# Fitting a minibinder to a mycobacterial STAS domain protein

A surface that mixes charged and oily groups poses two chemical problems at once. A binder has to cover the nonpolar side chains while leaving the acids and bases beside them either paired or in water. The site considered here, on a STAS domain-containing protein from Mycobacteriaceae, is such a surface, with leucines and alanines lying among aspartates and arginines. All structures and outcomes below come from computational assessment of the interface, and none has been measured in the laboratory.

Target sequence: MPAEVRACSRHLATVVSVRGEVTAADVDAVVEQVRRFVLPDTAFVLDLSRLTDVAPEGAALLTVIDDDCAAAGVEWALVSGPAAEALLDEPIRDRLLPLVKSVADALHDFADAMTTRRSLLLPMLKRSA

Starting minibinder, 63 residues: SRERVLRNYYRQGRYLARKFKEEHGREPTKEELIEFALENASRDDALLITMADYYFEYEKARR

Predicted complex (target, then binder):
């Protein structure tokens, strides 16, 4: 099955899933389809749990999204899967990618992050007052 | 969840420090990292100090 990219806007995040097979020949097209959904005011979830196969060049999907999210200040989460695990070698693991168990866990974490950020800000605001 | 938020700030700081080093040939100071972030990322000024604090604390602990 050729790779298929689906995007869904949720309350706290854009969820992008990649299904099927990512080959060396189509990895660049898949990356460009996915990265368009990294938006500056919305958290991002990359769901790779439905990939059935991925060429090693598919690591670009992880590194490009990680860099784009960091550049934009976008929180993101990665849902891995059996095929995508092959991409998580030492260089990729050194990036400390934000792995989560599921899309539901990612959305829960983003909701909690809003509360956590408020608690980090309160001490600074009180000190400047 | 607190650890996840702080790890996200570390990753942002690491990215910006890398870009600074590519442009200037040296590591940024904390103040330079904050200024660079204002020019190159989202403008949440209240959280940039936290991002810079955590990046340098984590990097110090790693070394």
């Amino acid at each position: 099955m050729p790779a298929e990219v689906r995007a869904c806007s949720r309350h706290l995040a854009t969820v992008v899933s990649v299904r099927g097979e990512v080959t060396a020949a189509d990895v660049d097209a898949v990356v460009e389809q996915v990265r368009r959904f990294v938006l500056p005011d919305t958290a991002f979830v990359l769901d790779l749990s439905r990939l059935t196969d991925v060429a090693p060049e598919g690591a670009a999907l992880l590194t490009v999204i990680d860099d784009d999210c960091a550049a934009a200040g976008v929180e993101w989460a990665l849902v891995s899967g059996p095929a995508a695990e092959a991409l998580l070698d030492e260089p990729i693991r050194d990036r400390l990618l934000p792995l989560v168990k599921s899309v539901a866990d990612a959305l829960h974490d983003f909701a909690d992050a809003m509360t956590t950020r408020r608690s980090l800000l309160l001490p600074m605001l009180k000190r400047s007052a | 969840s607190r650890e996840r938020v702080l790890r996200n700030y570390y990753r942002q700081g690491r990215y910006l420090a890398r870009k600074f080093k590519e442009e200037h040939g040296r590591e940024p100071t904390k103040e330079e990292l904050i200024e660079f972030a204002l020019e190159n990322a989202s403008r949440d000024d209240a959280l940039l100090i936290t991002m810079a604090d955590y990046y340098f604390e984590y990097e110090k602990a790693r070394r």

In the starting model, the binder's first helix makes most of the contacts. Its Arg4, Arg11 and Arg18 form salt bridges with the target's Asp109, Asp66 and Asp67, respectively, while its Val5, Leu6, Tyr10 and Tyr15 supply packing. The binder's third helix reaches the target's Arg117, Leu121 and Leu96. Each trial mutates the current lead, the best design so far, and is compared with it.

## Trial 1: A41I/S42T/L47E

A41I/S42T/L47E comes out about level with the starting design in the prediction, so the lead is unchanged. On the binder's third helix, Leu47 packs against the target's Arg117 and Leu121, whereas Glu47 forms a salt bridge with Arg117. The binder's loop positions 41 and 42 at most graze the target, before and after. Although hydrogen bonds also appear along the first helix, trading nonpolar contact for an ion pair brings no net gain in this combination.

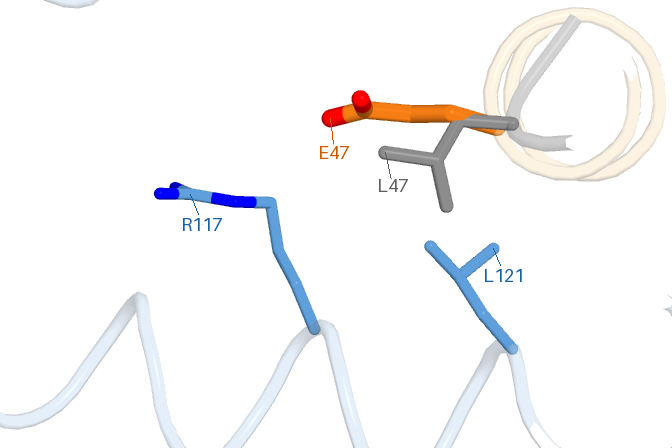
L47E beside the target's Arg117 and Leu121, with the old side chain in gray, the new one in orange and target residues in blue. Throughout, dashed lines are the polar contacts of just the one model drawn; a bond that most other predictions lack is treated as absent in the text.

## Trial 2: R4P

R4P falls behind in the prediction. Arg4, early in the binder's first helix, pairs with the target's Asp109 and hydrogen-bonds to the backbone of its Leu99. Proline can do neither and may also disturb the helix. The variant cannot be placed reliably on the target.

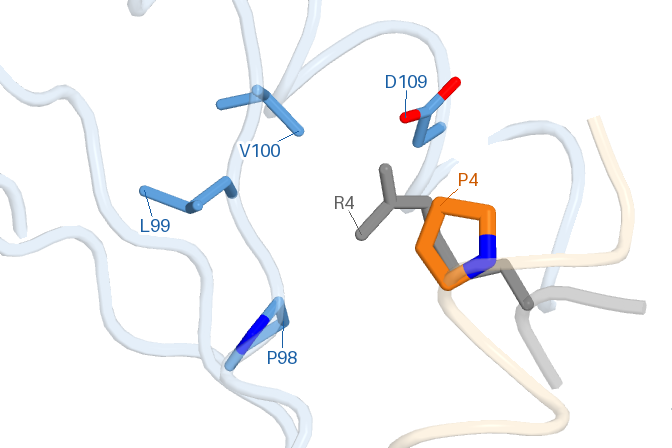
R4P with the target's Pro98, Leu99, Val100 and Asp109.

## Trial 3: V5I/Y10N/S42Q

The prediction puts V5I/Y10N/S42Q behind the lead. The binder's Val5 rests on the target's Ala113 and Thr116, and its Tyr10 covers the target's Leu96. Isoleucine adds bulk, and asparagine replaces a broad ring with a small polar group. Either could hurt, as could the loop mutation, but the modelled complex is too uncertain to tell.

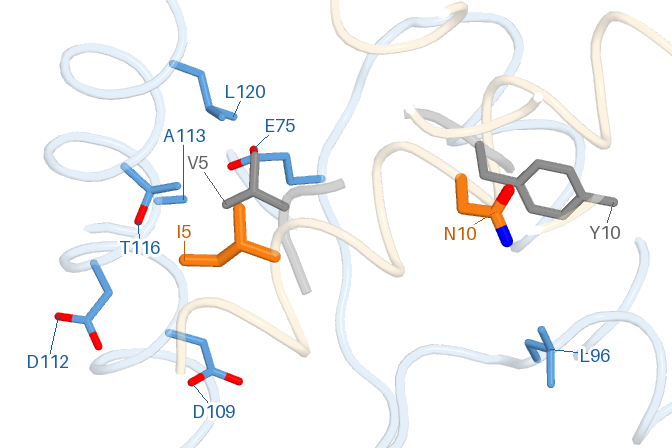
V5I and Y10N amid target residues including Leu96, Ala113 and Thr116.

## Trial 4: R4K/R11F/Y15R

R4K/R11F/Y15R also comes out behind, with no dependable binding mode. In the lead, the binder's Arg11 pairs with the target's Asp66 and lies against its Trp76 and Pro98. Phenylalanine cannot supply that charge. The binder also exchanges Arg4 for lysine, which has fewer hydrogen-bonding options, and loses the Tyr15 ring, so no single cause can be assigned.

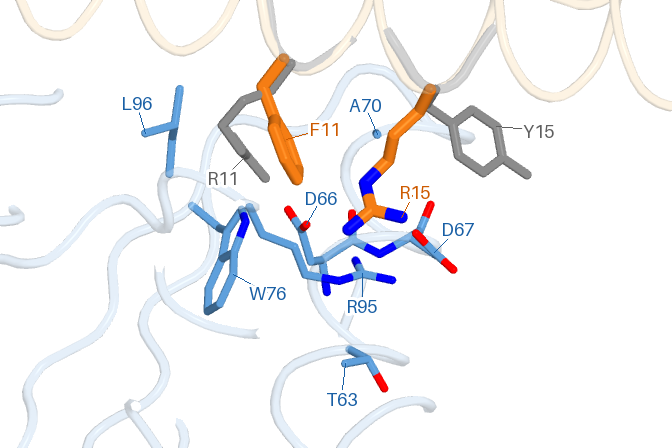
R11F and Y15R, laid onto the earlier design's pose, near the target's Asp66, Asp67, Ala70 and Trp76.

## Trial 5: R2S/N8F/Y15R

With R2S/N8F/Y15R, the design trails in the prediction and its placement is again doubtful. In the lead, the binder's Arg2 contacts the target's Thr116, and its Asn8 contacts the target's Glu75. The binder's Tyr15 spreads over the target's Asp67, Ala70 and Ala71. Arginine might complement the aspartate but seems a poorer cover for the alanines, although Y15R is never tested alone.

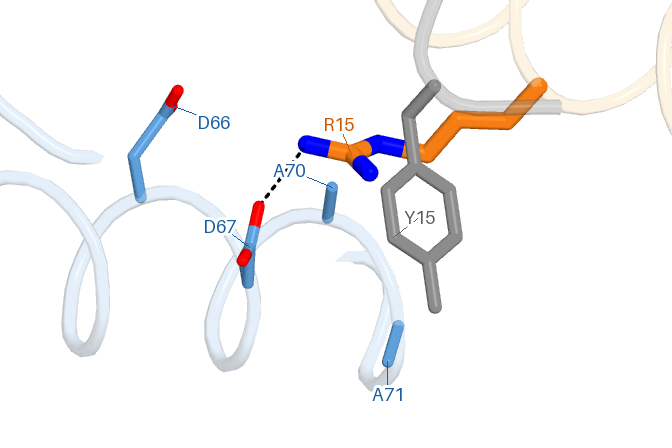
Y15R with the target's Asp66, Asp67, Ala70 and Ala71.

## Trial 6: R11E/R14K/A41G

R11E/R14K/A41G lands behind the lead, and the model finds no convincing complex. Reversing the charge at binder position 11 would put an acid beside the target's Asp66, a plausible source of repulsion. The binder's Arg14, which hydrogen-bonds to the target backbone at Asp94 and Arg95, changes too, and glycine may loosen the binder's loop.

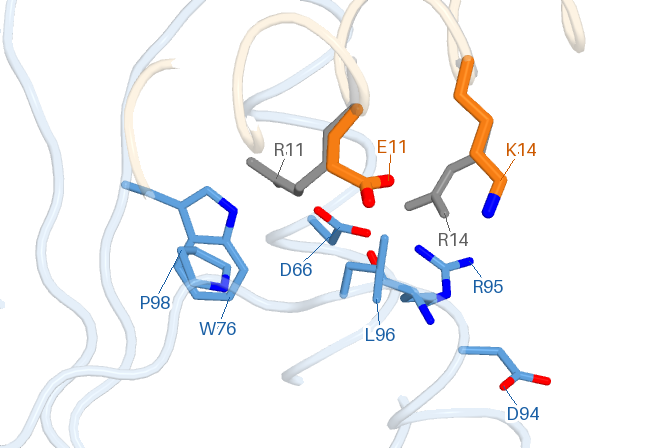
R11E and R14K, laid onto the earlier design's pose, near the target's Asp66, Asp94 and Arg95.

## Trial 7: R2D

On its own, R2D comes out behind in the prediction. The binder's Arg2 lies against the target's Thr116, and a short aspartate may be unable to replace its long side chain. Still, so modest a contact does not fully explain why the variant's position on the target becomes uncertain.

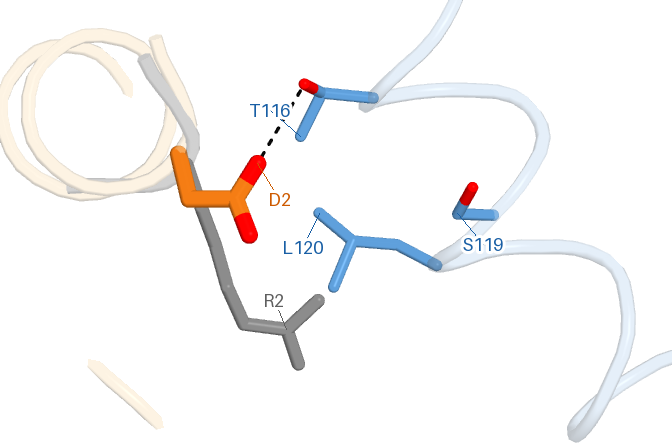
R2D near the target's Thr116, Ser119 and Leu120.

## Trial 8: Q12T

Q12T leaves the design behind the lead. The binder's Gln12 only brushes the target's Ala70 and Gly73, so contacts say little about why no reliable complex emerges. Threonine branches close to the backbone and is less comfortable in a helix, which may contribute.

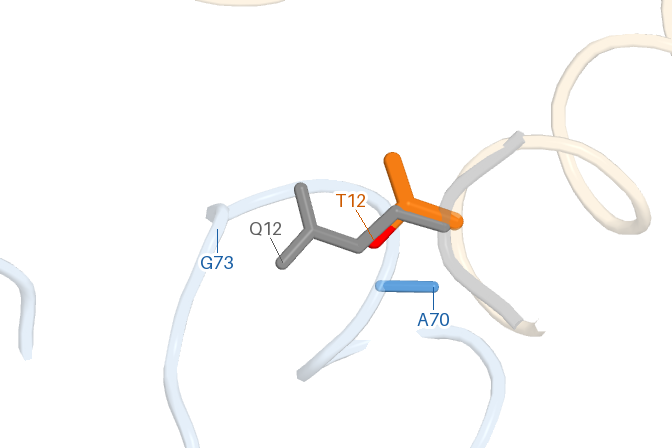
Q12T with the target's Ala70 and Gly73.

## Trial 9: D44E

D44E comes out far ahead in the prediction and becomes the current lead. Asp44, on the binder's third helix, has no lasting target contact. Glu44 forms a salt bridge with the target's Arg117 and packs against its Leu121. The charge is the same, so the extra methylene probably supplies the reach needed for both interactions.

The binder also shifts. Its Val5 gains contact with the target's Leu120, its Arg7 meets the target's Leu96, and its Tyr9 hydrogen-bonds to the target's Arg117. Meanwhile, the binder's Arg2 leaves the target's Thr116, and its Arg14 loses its bonds to the target backbone. The benefit may therefore belong partly to the new seating.

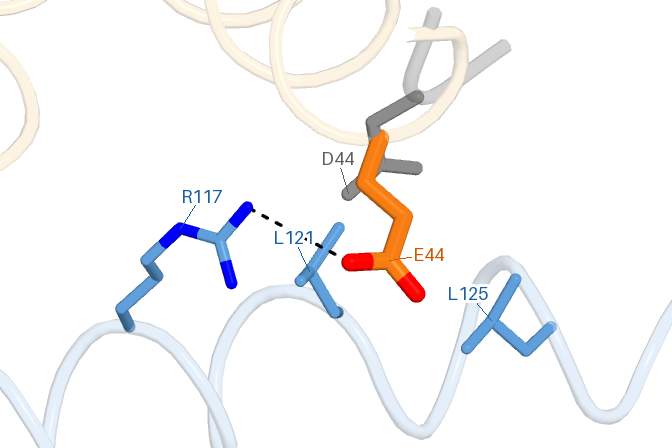
D44E, with the old binder laid onto the new pose, beside the target's Arg117, Leu121 and Leu125.

## Trial 10: Y9A/Q12L/R18F

Y9A/Q12L/R18F drops far behind the new lead. The binder loses both Tyr9's hydrogen bond to the target's Arg117 and Arg18's salt bridge to the target's Asp67. It settles in a different orientation, with Leu12 moving from the target's Ala70 to Leu121 and Phe18 lying on the target's Ala71, Ala72 and Gly73. The new nonpolar contacts apparently cannot replace the polar ones, even though Arg18 sat near the like charge of the target's Arg95.

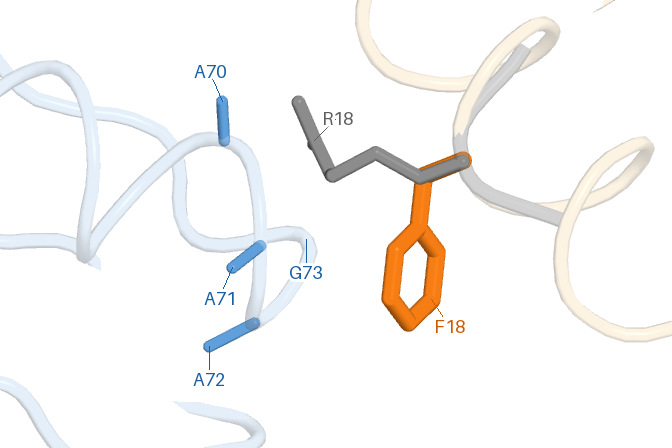
R18F, with the old binder laid onto the new pose, near the target's Ala70, Ala71, Ala72 and Gly73.

## Trial 11: N8S/Q12R/L38A

N8S/Q12R/L38A moves ahead in the prediction, and all three mutations are carried forward. The binder's Asn8 now only skims the target's Val74 and Glu75, whereas Ser8 hydrogen-bonds to Glu75. Binder Arg12 keeps glutamine's packing on the target's Ala70, and position 38, in the second helix, stays off the interface. The new hydrogen bond is a plausible contributor, but its effect is not isolated.

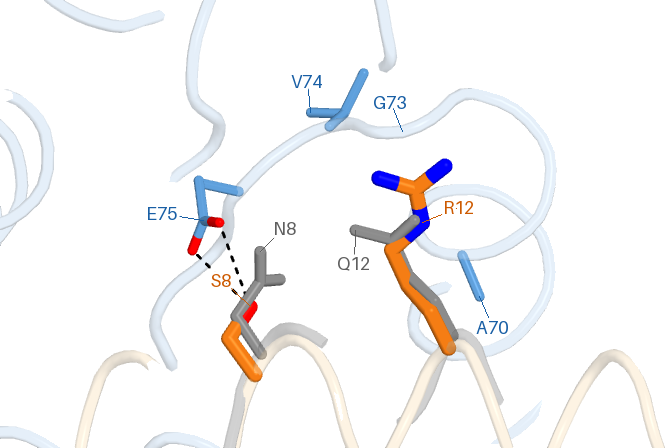
Q12R and N8S beside the target's Ala70, Gly73, Val74 and Glu75.

## Trial 12: D45E

D45E comes out behind. In the current lead, Asp45 on the binder's third helix pairs with the target's Arg117, but Glu45 makes no persistent target contact. The lengthening that helps next door probably carries this carboxylate out of position. Reach has to be matched to each site.

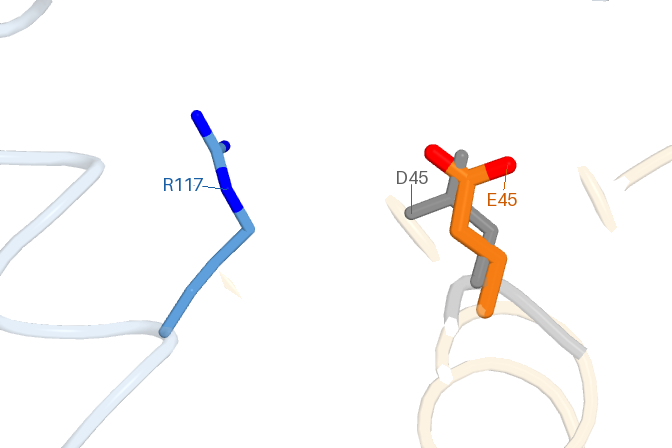
D45E with the target's Arg117.

## Trial 13: Y10T

The prediction places Y10T behind the lead. The binder's Tyr10 packs on the target's Leu96, and threonine appears too short to do so. Contacts form elsewhere, including binder Arg11 on that same leucine, but they do not make up for the change.

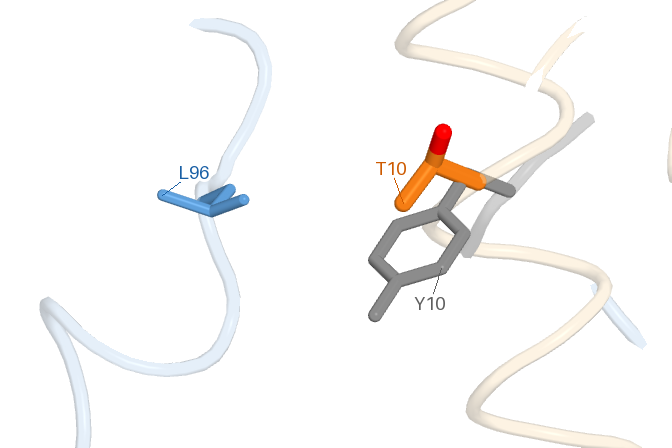
Y10T with the target's Leu96.

## Trial 14: R11M/R12Y/E44L

R11M/R12Y/E44L finishes far behind, with no trustworthy placement. Methionine and leucine keep some of the nonpolar bulk of the binder's Arg11 and Glu44, but cannot form their salt bridges with the target's Asp66 and Arg117. Tyrosine also replaces binder Arg12 over the target's Ala70. Losing ion pairs on both contacting helices is a likely explanation, though the individual costs are unknown.

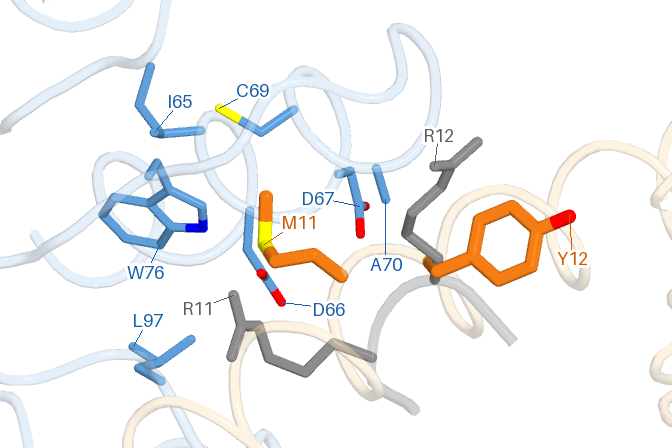
R11M and R12Y, laid onto the earlier design's pose, near the target's Asp66, Asp67, Ala70 and Trp76.

## Trial 15: Y9N

Y9N alone puts the design far behind in the prediction and leaves its binding mode unresolved. The binder's Tyr9 hydrogen-bonds to the target's Arg117. Asparagine is polar too, but probably lacks the length to reach that partner and the bulk to fill the ring's space.

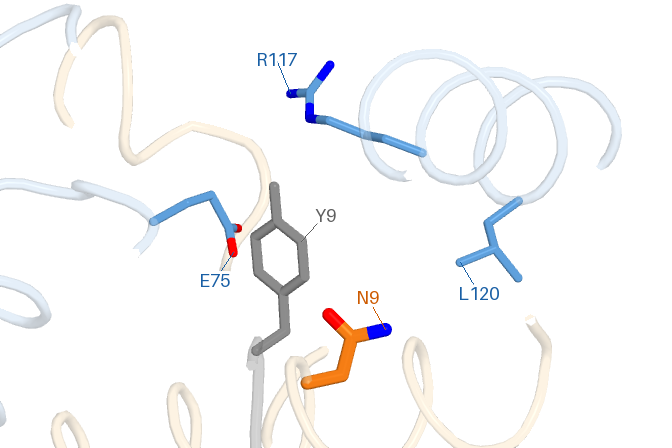
Y9N, laid onto the earlier design's pose, with the target's Glu75, Arg117 and Leu120.

## Trial 16: L48F

L48F comes out far behind the current lead. On the binder's third helix, both leucine and phenylalanine pack against the target's Arg117, Leu120 and Leu121. Some packing is added elsewhere, but the salt bridge from binder Asp45 to Arg117 disappears. The larger, rigid ring may be disturbing the polar contacts around it.

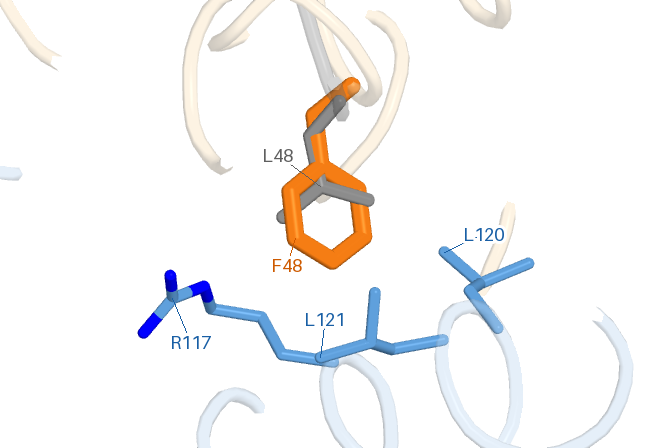
L48F against the target's Arg117, Leu120 and Leu121.

## Trial 17: G13A

G13A pulls ahead in the prediction and is kept. Neither residue at binder position 13 makes a stable target contact, so the contacts offer no explanation. Alanine favors helices more than glycine does, and may steady the first helix between its contacting side chains.

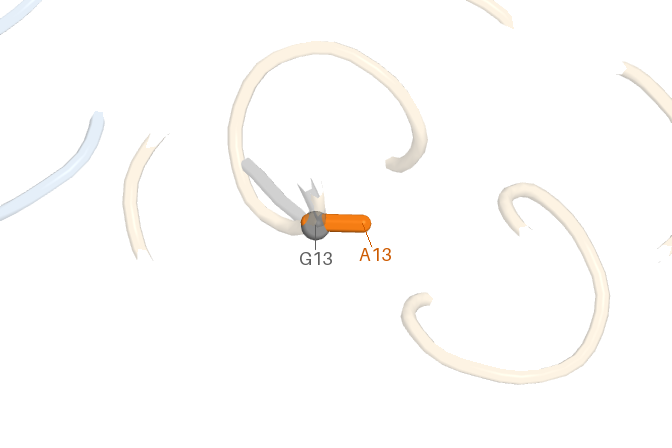
G13A, with no target residue close enough to be drawn.

## Trial 18: R4Y/S8F/Y15A

For R4Y/S8F/Y15A, the prediction is far behind the lead. Binder Tyr4 packs on the target's Asp109 and Phe110, but lacks arginine's salt bridge and its hydrogen bonds to the target backbone at Pro98 and Leu99. Binder Ala15 gives up most of tyrosine's contact with the target's Asp67, Ala70 and Ala71. Binder Phe8 trades serine's hydrogen bond for packing on the target's Gly73, Val74 and Glu75.

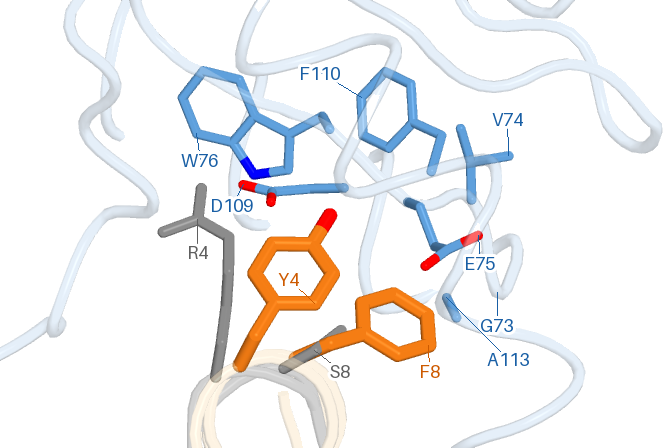
R4Y and S8F among target residues including Gly73, Val74, Glu75, Asp109 and Phe110.

## Trial 19: S8F/T29S/F36A

S8F/T29S/F36A comes out ahead in the prediction and takes the lead. Binder Phe8 again exchanges the hydrogen bond for contact across the target's Gly73, Val74 and Glu75, and binder Arg12 gains packing on Gly73 and a hydrogen bond to the target's Ala70 backbone. Binder positions 29 and 36 remain off the interface, though they could act through the fold. Phe8 is thus compatible with a gain, which suggests that R4Y, Y15A or both caused the previous trial's loss.

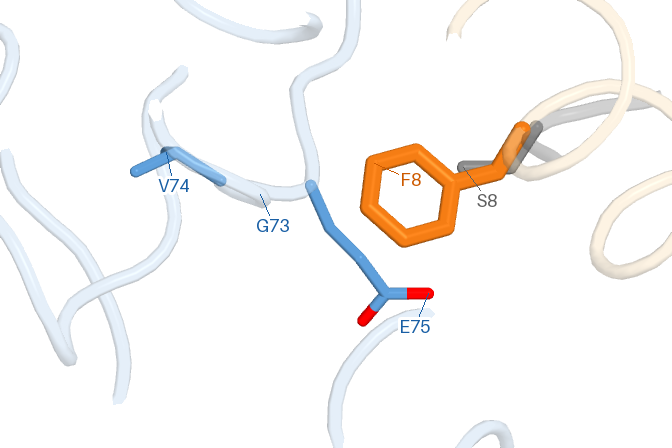
S8F against the target's Gly73, Val74 and Glu75.

## The final design

The best design overall carries N8F/Q12R/G13A/T29S/F36A/L38A/D44E. It comes out far ahead of the start in the prediction, with a confidently modelled interface.

Final sequence: SRERVLRFYYRRARYLARKFKEEHGREPSKEELIEAAAENASREDALLITMADYYFEYEKARR

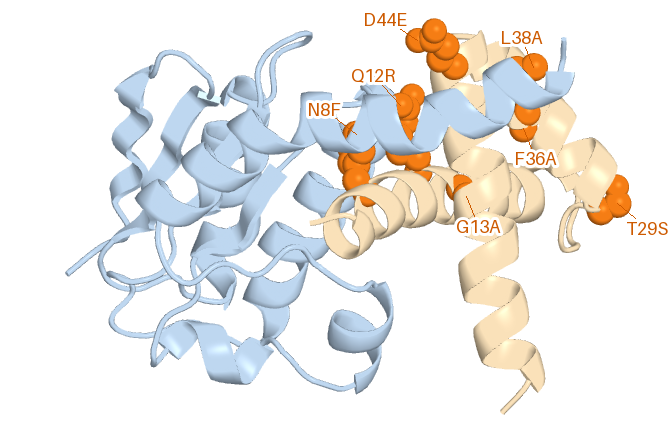
The whole final complex, with the target in pale blue, the binder in pale orange and side chains that differ from the start as orange spheres.

## What this target wants from a binder

The predictions favor a first helix that presents arginines to the target's acids: binder Arg4 to Asp109, Arg11 to Asp66 and Arg18 to Asp67. Every variant replacing one of these falls behind, although only position 4 is changed alone. Around the target's Arg117, they favor binder side chains of particular lengths, with tyrosine at 9, glutamate at 44 and aspartate at 45.

For packing, the models favor binder Tyr10 on the target's Leu96 and binder Leu48 against the target's Leu120 and Leu121. With less direct evidence, they support binder Val5 on the target's Ala113 and Thr116, and binder Phe8, Arg12 and Tyr15 across the target's stretch from Asp67 to Glu75. Alanine is preferred to glycine at binder position 13, probably for the helix's sake.

The predictions argue against removing the binder's paired charges, shrinking its contacting tyrosines, enlarging its Leu48, or putting proline at 4, aspartate at 2 or threonine at 12. They favor nonpolar contact that leaves the salt bridges in place.